Nanobody variants against a class A beta-lactamase domain protein

The starting design is a nanobody that rests its CDR2 and CDR3 loops against strands and a helix of the target, a beta-lactamase class A catalytic domain-containing protein from Actinomycetes. All structures and binding outcomes here are computed, not measured.

Target: MRSQTEWSILAVEADTGEVLIESDPDLLLPTASVGKVFLLHHLAELLDEDESLGRLLLRKDSVEPVADSGLWQHLDVPALTLNDCARLVGAVSDNLATNVLLDHVGLAPVQAVASRLAPGGSMLNDSVRDVRTPEDPPTLSLGCAADWVAYFRTPHPTVLSWLAPATDLSMVSSAFGLDPLAHTGPVPTDLANRLQVWSKTGTDDGVRAEVGLLDVAGRRAAYAVICRFEGEVVPVLGQMRAYGTLLLDVLQGG

Starting design: ELQLVESGGGLVQAGGSLTVSCAASGRTIFTLDLAWSRQAPGKERELVAGIDEYGLTLYADTVKGRFTISRDNAKNTLYLQMNSLKPEDTAMYYCAATDGILGRDVENYDYWGQGTQVTVSG

Co-folded model of the target and the binder:
């Protein structure tokens, strides 16, 4: 194991909990945007209580501009429904929509959700920032593979619906042969297997993470692959793809 | 050139434990994915356990919970701890390595040892 690269990895058969692959599943590492799933879960619970909240219009200008991932920062539309903000967070990890949602519901309730769901210490620590100062939390989120696998064994169905159109298939999911822009249902692969993934990625300097649920012809794996590293990112992405290939092999052969 | 030499095989009673080792020479193992396979009389060689360069592990269903693969990169050595042994575990055990991707098929592996015999008596 190289001293500059740390992994937290777990995949289980979702129905039985049988461990398929693992490495340091309790190791807590930075996970960047993966922690946005706690926000999505909180919203899903609010919608369970009052579905009409999903039609509430939220304004872009309720928060400071924020860059990087997302589409809303590039659109002219000044307001989106709560549902559409959640869809943007799931589909493209939209930073502006994340912060608008956090401004509306509060970070503290989202952290209470994380404390309940994630006994290993996985957490959304902050809103998204373009620049972090020493007074800010040092990371957007922390996570371990065990917490995220536990979540994706019994995920909230509304959260899955928001993650289904996720466009970032560059990490573990790059092994699955899916069209990143059109995969929101079970699709045939080149071996006529039906495959579907629901995933959330996290990207930062020295951070690549992917957590989710993979269904291959009715067999399901809940998985998390989290990496903190120094140096070049392309080898890390190659290794994450290799873990995706291994996950397919183990799930199909088991 | 990488060479792999297994040791530690022997005769053990059912329910017992045994550790086999694989010493590597000619090259360090810390960038390699490693595995143990076994071949019982009259059967095809099968992968038993694998461990990648980062410590990720996988196991065949028949040994999960009983066997533990580990590596010591400083000693250039791969281990297989076998507990709760059964007569069905009787086989020649082979150490394997690859520069490629860890996997469940023997064809994934480029380098092989000569094996060490494990015999489990009832």
């Amino acid at each position: 194991m190289r001293s500059q690269t740390e992994w937290s990895i777990l995949a289980v058969e979702a129905d039985t909990g049988e461990v398929l692959i693992e490495s340091d599943p309790d190791l807590l590492l930075p996970t960047a945007s993966v922690g946005k799933v706690f926000l999505l879960h909180h919203l899903a619970e609010l919608l369970d209580e009052d579905e009409s909240l999903g039609r509430l219009l939220l304004r872009k200008d309720s928060v400071e501009p924020v860059a990087d991932s997302g589409l809303w920062q590039h659109l002219d539309v000044p307001a989106l429904t709560l549902n559409d903000c959640a869809r943007l967070v799931g589909a493209v990890s939209d930073n502006l929509a994340t912060n608008v949602l956090l401004d509306h519901v509060g970070l503290a309730p989202v952290q209470a959700v994380a404390s309940r769901l994630a006994p290993g210490g996985s957490m959304l620590n902050d809103s998204v920032r373009d620049v972090r100062t020493p007074e800010d939390p040092p990371t957007l989120s922390l996570g371990c593979a065990a917490d995220w696998v536990a979540y994706f064994r019994t995920p909230h169905p509304t959260v899955l619906s928001w993650l289904a159109p996720a466009t970032d298939l560059s990490m573990v999911s790059s092994a699955f042969g899916l069209d990143p822009l059109a995969h929101t249902g079970p699709v045939p692969t080149d071996l006529a297997n039906r495959l579907q993934v629901w995933s959330k990625t996290g990207t930062d300097d020295g951070v690549r993470a992917e957590v989710g649920l993979l269904d291959v012809a009715g067999r399901r794996a809940a998985y998390a692959v989290i990496c903190r590293f120094e140096g070049e990112v392309v080898p890390v992405l190659g290794q994450m793809r290799a873990y995706g290939t291994l996950l397919l092999d183990v799930l199909q052969g088991g | 050139e990488l060479q792999l030499v297994e040791s530690g095989g022997g005769l053990v009673q059912a329910g017992g434990s045994l550790t086999v080792s694989c010493a590597a020479s000619g090259r360090t193992i810390f960038t390699l994915d490693l595995a143990w396979s076994r071949q019982a009389p009259g059967k095809e060689r099968e992968l038993v356990a694998g461990i990648d360069e980062y410590g990720l592990t996988l196991y065949a269903d028949t040994v999960k919970g009983r066997f533990t693969i580990s590596r010591d990169n400083a000693k250039n050595t791969l281990y297989l701890q076998m507990n709760s042994l059964k007569p069905e575990d009787t086989a020649m055990y082979y150490c394997a390595a690859t520069d490629g991707i860890l996997g469940r098929d023997v064809e994934n592996y480029d380098y092989w040892g000569q094996g060490t015999q494990v015999t489990v008596s009832g």

Numbering is sequential along each chain. In CDR2, binder Thr57 pairs backbone to backbone with target Glu22, while binder Asp52 and Leu56 meet target Tyr243. CDR3 lies along the helix, and framework Lys64 forms a salt bridge with target Glu18. Each design is made from the best so far, called the reference, and compared with it.

Problem: Binder Leu58 rests against target Leu246. What does L58F do?

Solution: Predicted binding is greatly reduced. No reliable pose emerges, and the original contact does not explain why another hydrophobic side chain fares so poorly.

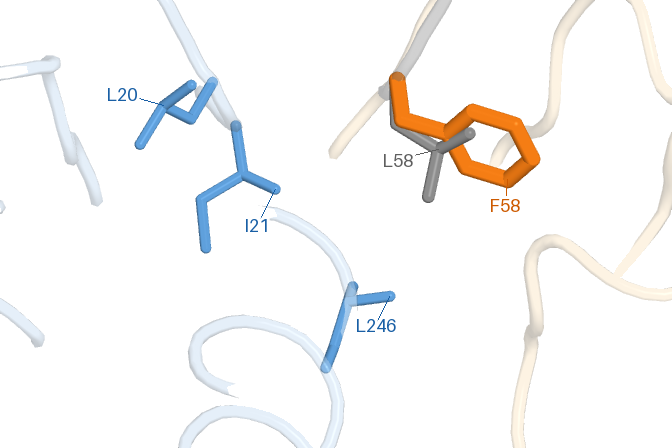
L58F is overlaid on the earlier pose, with the old side chain gray, the new one orange, and target Leu20, Ile21 and Leu246 blue. Only one of the repeated predictions is pictured each time, with dashes for its possible hydrogen bonds; only those that persist from model to model count as bonds in the text.

Problem: Binder Tyr54 touches target Trp7 and Gln239, while binder Arg104 contacts target Val250 and hydrogen-bonds to its backbone. How do Y54L and R104Y fare together?

Solution: The design comes out far behind in the prediction, with no dependable placement. Lost polar groups may matter, but neither replacement can be singled out.

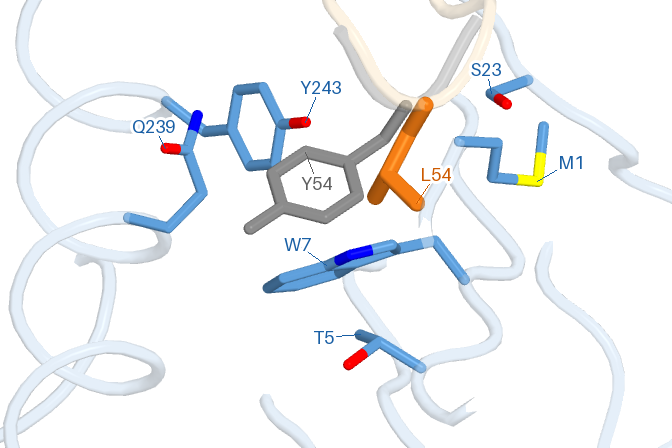
Y54L is overlaid on the earlier pose near target Trp7, Gln239 and Tyr243.

Problem: What happens when Y54N alone replaces the binder ring lying against target Trp7 and Gln239?

Solution: Computed binding goes up, and this design becomes the reference. Asn54 keeps contact with target Trp7 and adds a hydrogen bond to target Tyr243. A compact amide probably suits the polar edges of these aromatic residues.

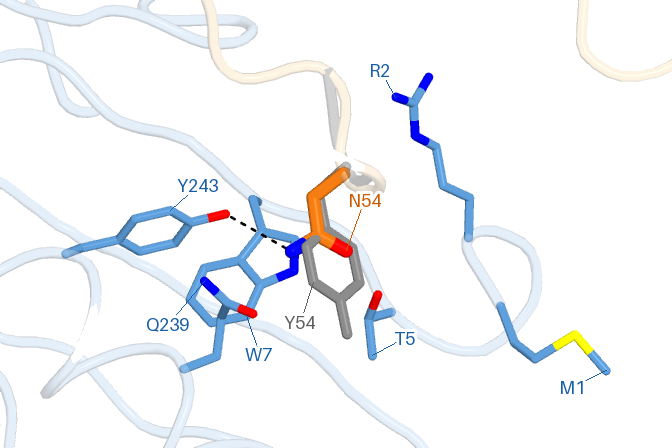
Y54N is shown with target Trp7, Gln239 and Tyr243.

Problem: Binder Asn54 now meets target Trp7 and Tyr243, and binder Ile101 in CDR3 touches target Ala242. What follows from N54F with I101E?

Solution: The pair is predicted to weaken binding sharply. The pose is uncertain, and either losing the amide or putting a charge against alanine could be responsible.

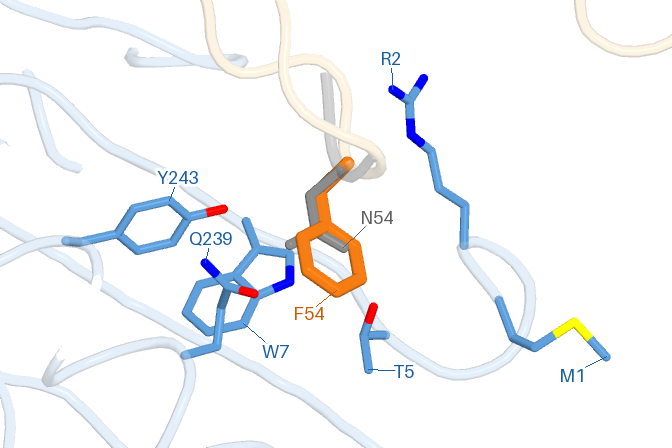
N54F is overlaid on the earlier pose beside target Trp7 and Tyr243.

Problem: Binder Glu53 grazes target Arg2 and Gln239, while binder Leu56 nestles among target Ile9, Ile21 and Tyr243. What do E53T and L56K do?

Solution: Computed binding drops steeply, leaving no trustworthy pose. Burying lysine's charge in a hydrophobic patch is a likely cost, though its effect is not separated from that of E53T.

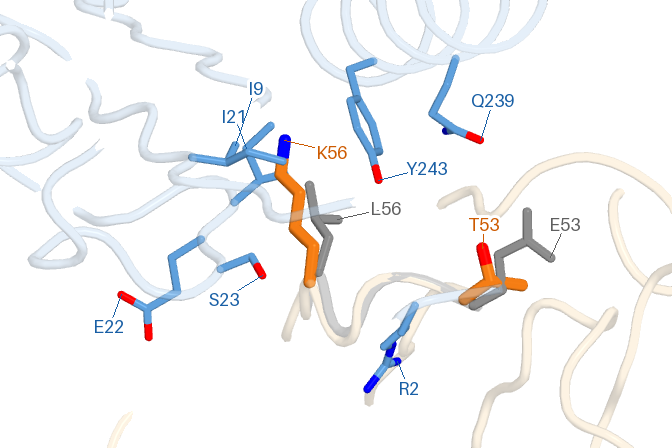
L56K and E53T are overlaid on the earlier pose near target Arg2, Ile9, Ile21 and Tyr243.

Problem: N54F changes the binder's contact with target Trp7 and Tyr243, and L56V changes its contact with that same hydrophobic patch. How does the combination compare?

Solution: It falls far behind in the prediction and has no settled placement. Phenylalanine cannot supply the amide's hydrogen bond, and valine may be too short for the patch. Either could contribute.

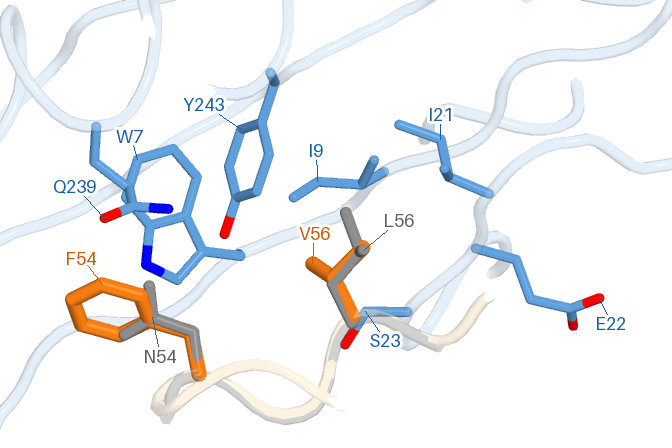
N54F and L56V appear with target Trp7, Ile9, Ile21 and Tyr243.

Problem: Binder Ile101 leans on target Ala242. What is the effect of I101D alone?

Solution: Predicted binding is much reduced, and the new contacts cannot be trusted. Aspartate probably pays for shedding water against a nonpolar spot that offers its charge no partner.

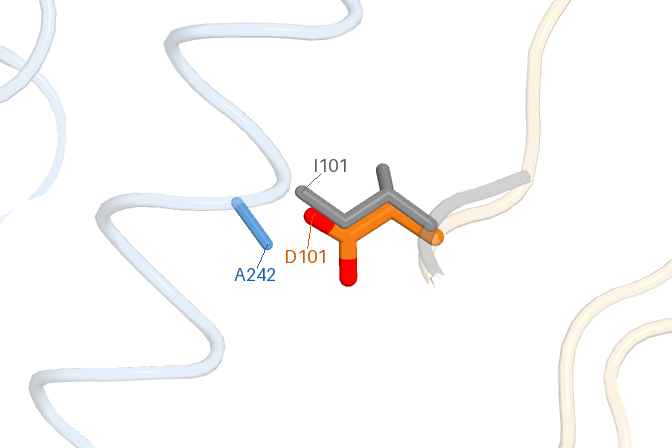
I101D is overlaid on the earlier pose beside target Ala242.

Problem: Binder Asn54 touches target Trp7 and hydrogen-bonds to target Tyr243. What does N54D do?

Solution: This replacement is predicted to weaken binding greatly, with no clear pose. Aspartate has nearly the same shape, so the likely cause is its charge or its inability to donate a side-chain hydrogen bond.

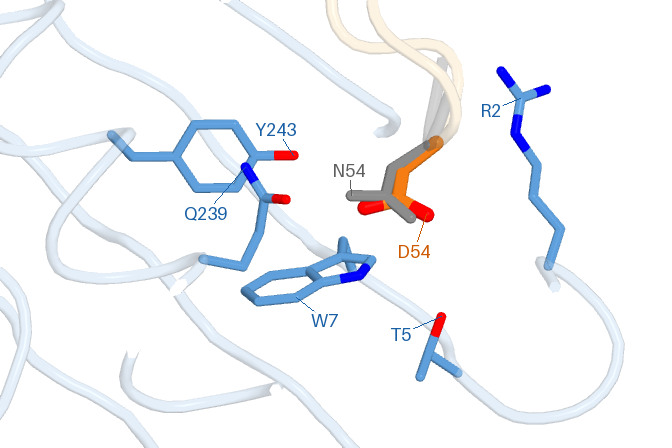
N54D is overlaid on the earlier pose near target Trp7 and Tyr243.

Problem: Binder Asp52 lies against target Tyr243 and hydrogen-bonds to it, while binder Gly55 skims target Glu22 and Ser23. What comes of D52L with G55Y?

Solution: Computed binding goes far down, and placement is unreliable. Leucine cannot keep the hydrogen bond, and tyrosine may crowd the CDR2 turn, but their separate effects are unknown.

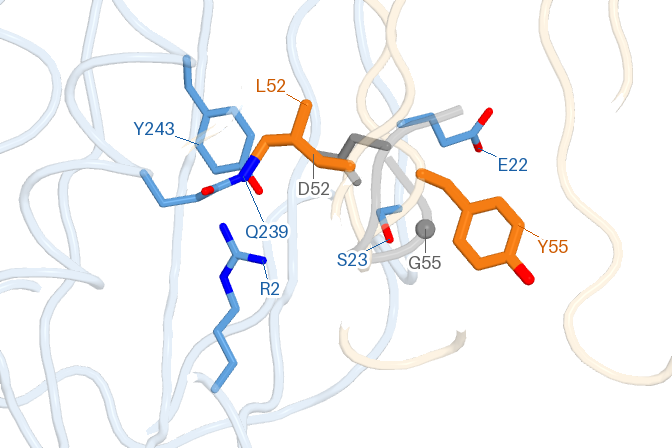
D52L and G55Y appear with target Glu22, Ser23 and Tyr243.

Problem: Binder Ile101 touches target Ala242, and binder Arg104 hydrogen-bonds to the backbone of target Val250. How do I101Y and R104T fare together?

Solution: Predicted binding is greatly improved, and both replacements join Asn54 in the reference. Tyr101 covers target Gln239 as well as Ala242, whereas Thr104 only brushes the helix. Binder Asn54 gains hydrogen bonds with target Trp7 and Ser23, and binder Asp105 no longer sits close to the like-charged target Asp249. Broader packing and less repulsion may both help, but neither replacement alone can take the credit.

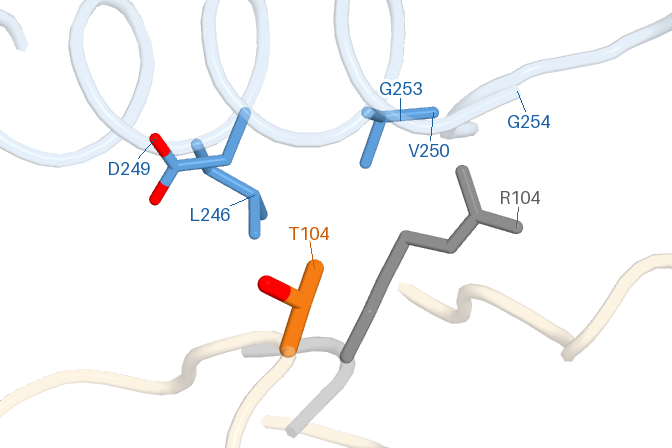
R104T is shown with target Leu246, Asp249 and Val250.

Problem: Binder Asn54 now hydrogen-bonds to target Trp7 and Tyr243 and has a backbone hydrogen bond with target Ser23. What does N54F do by itself?

Solution: The design comes out far behind in the prediction, without a credible pose. Phenylalanine lacks the hydrogen-bond donor that both asparagine and tyrosine carry, which suggests that this site needs one.

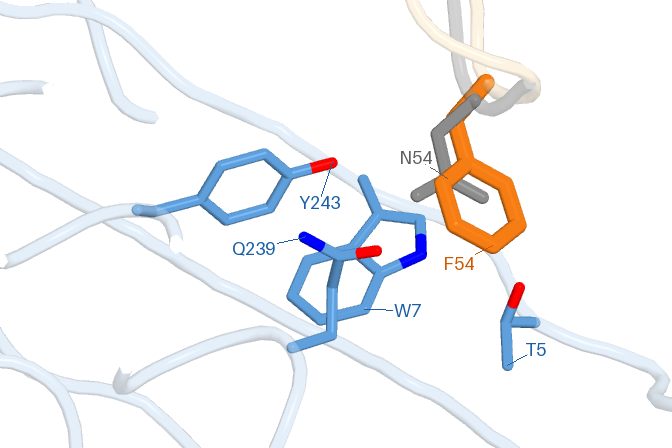
N54F is overlaid on the earlier pose among target Thr5, Trp7, Gln239 and Tyr243.

Problem: Binder Leu58 still contacts target Leu246. How does L58M compare?

Solution: Predicted binding is essentially unchanged, so the reference keeps leucine. Met58 makes the same contact, plausibly as a similar hydrophobic filler, and binder Glu53 settles against target Arg2 with no evident benefit.

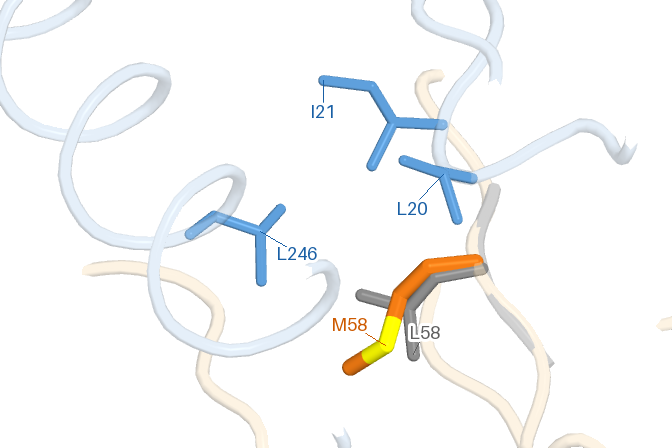
L58M appears with target Leu20, Ile21 and Leu246.

Problem: Binder Gly103 in CDR3 scarcely reaches target Leu246. What follows from G103W?

Solution: Computed binding goes down. Trp103 lies on target Thr245 and Asp249, and binder Thr104 gains hydrogen bonds to that aspartate, but binder Tyr101 loses contact with target Gln239. The bulky ring may shift the loop at a cost that the added contacts do not repay.

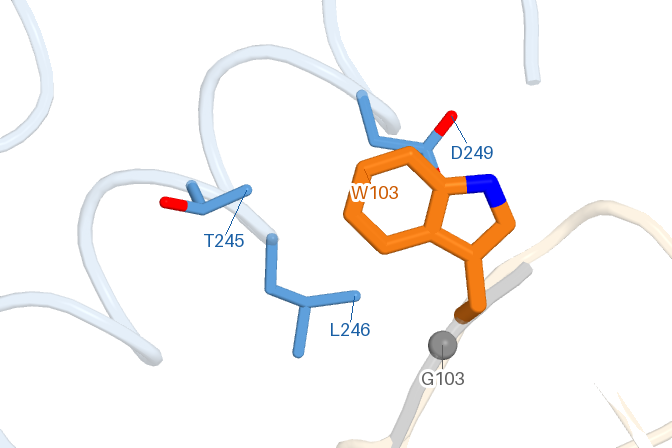
G103W is shown with target Thr245, Leu246 and Asp249.

Problem: Binder Leu102 makes only glancing contact with target Leu246. What does L102K do?

Solution: Predicted binding is sharply reduced, with no convincing pose. So slight a contact does not explain this, although the leucine might support the shape of CDR3.

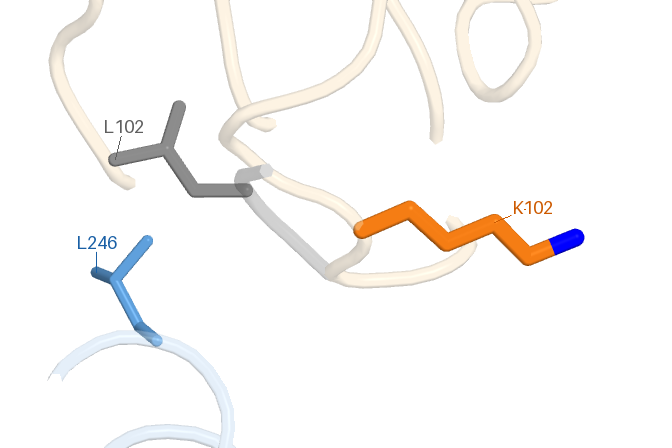
L102K is overlaid on the earlier pose beside target Leu246.

Problem: Binder Tyr101 spans target Gln239 and Ala242. What is the effect of Y101S?

Solution: It is predicted to weaken binding. Ser101 hardly reaches target Ala242, and binder Asn54 loses its hydrogen bonds with target Trp7 and Ser23, though binder Thr104 gains contact with target Val250. The ring probably both covers the helix and helps seat CDR2.

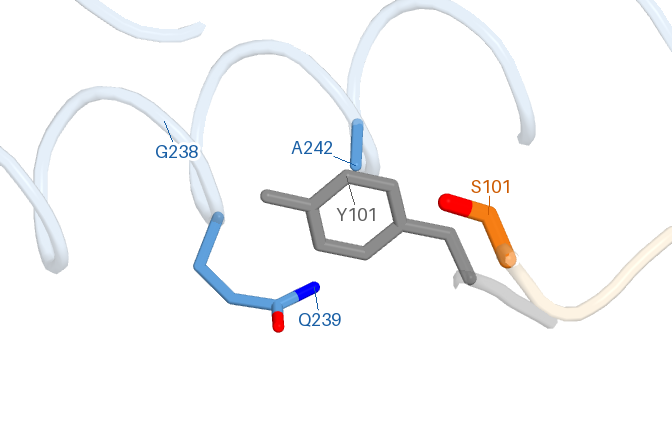
Y101S appears with target Gly238, Gln239 and Ala242.

Problem: With binder Leu58 against target Leu246, how does L58Y fare?

Solution: The design comes out ahead in the prediction and becomes the reference. Tyr58 reaches both Leu246 and Val250 on the target, while binder Tyr101 adds contact with target Gly238 and binder Thr104 with target Asp249. Wider coverage of the helix may be the reason. The contrast with L58F could reflect the hydroxyl or the replacements adopted in between, and the contacts do not settle which.

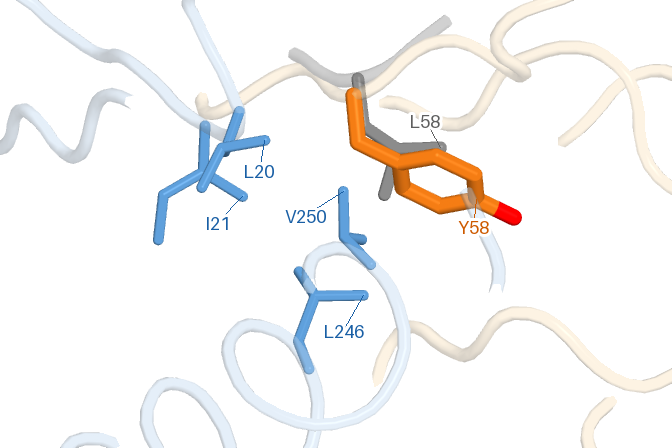
L58Y is shown with target Leu20, Ile21, Leu246 and Val250.

The best design overall carries Y54N, L58Y, I101Y and R104T, and its predicted binding is far better than that of the start.

Final design: ELQLVESGGGLVQAGGSLTVSCAASGRTIFTLDLAWSRQAPGKERELVAGIDENGLTYYADTVKGRFTISRDNAKNTLYLQMNSLKPEDTAMYYCAATDGYLGTDVENYDYWGQGTQVTVSG

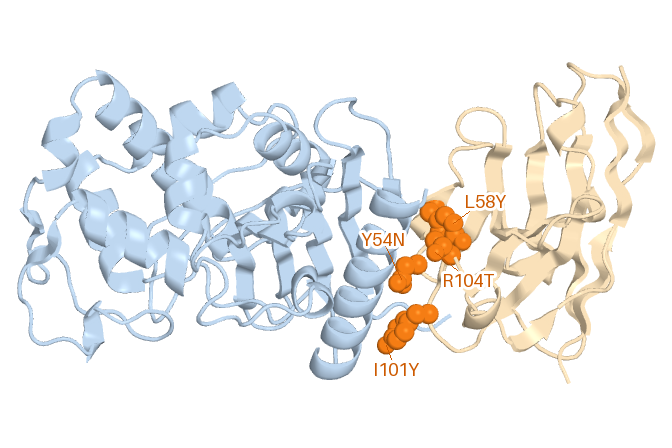
The whole final complex shows the target in pale blue and the binder in pale orange, with side chains that differ from the start as orange spheres.

Against this target, the predictions favor a neutral hydrogen-bonding side chain at binder position 54, with asparagine the best tried beside target Trp7 and Tyr243. They also favor tyrosines at binder positions 58 and 101, covering the target helix from Gly238 to Val250, accompanied by a small threonine at 104. The retained interface includes binder Asp52 bonding to target Tyr243, binder Leu56 filling the hydrophobic patch, binder Thr57 pairing with the backbone of target Glu22, and binder Lys64 matching the charge of target Glu18.

In the binder, the predictions disfavor phenylalanine or aspartate at 54, aspartate or serine at 101, lysine at 102, tryptophan at 103 and, at least in the starting design, phenylalanine at 58. Replacements at 52, 53, 55 and 56 also call for caution, though the evidence against them comes only from paired changes.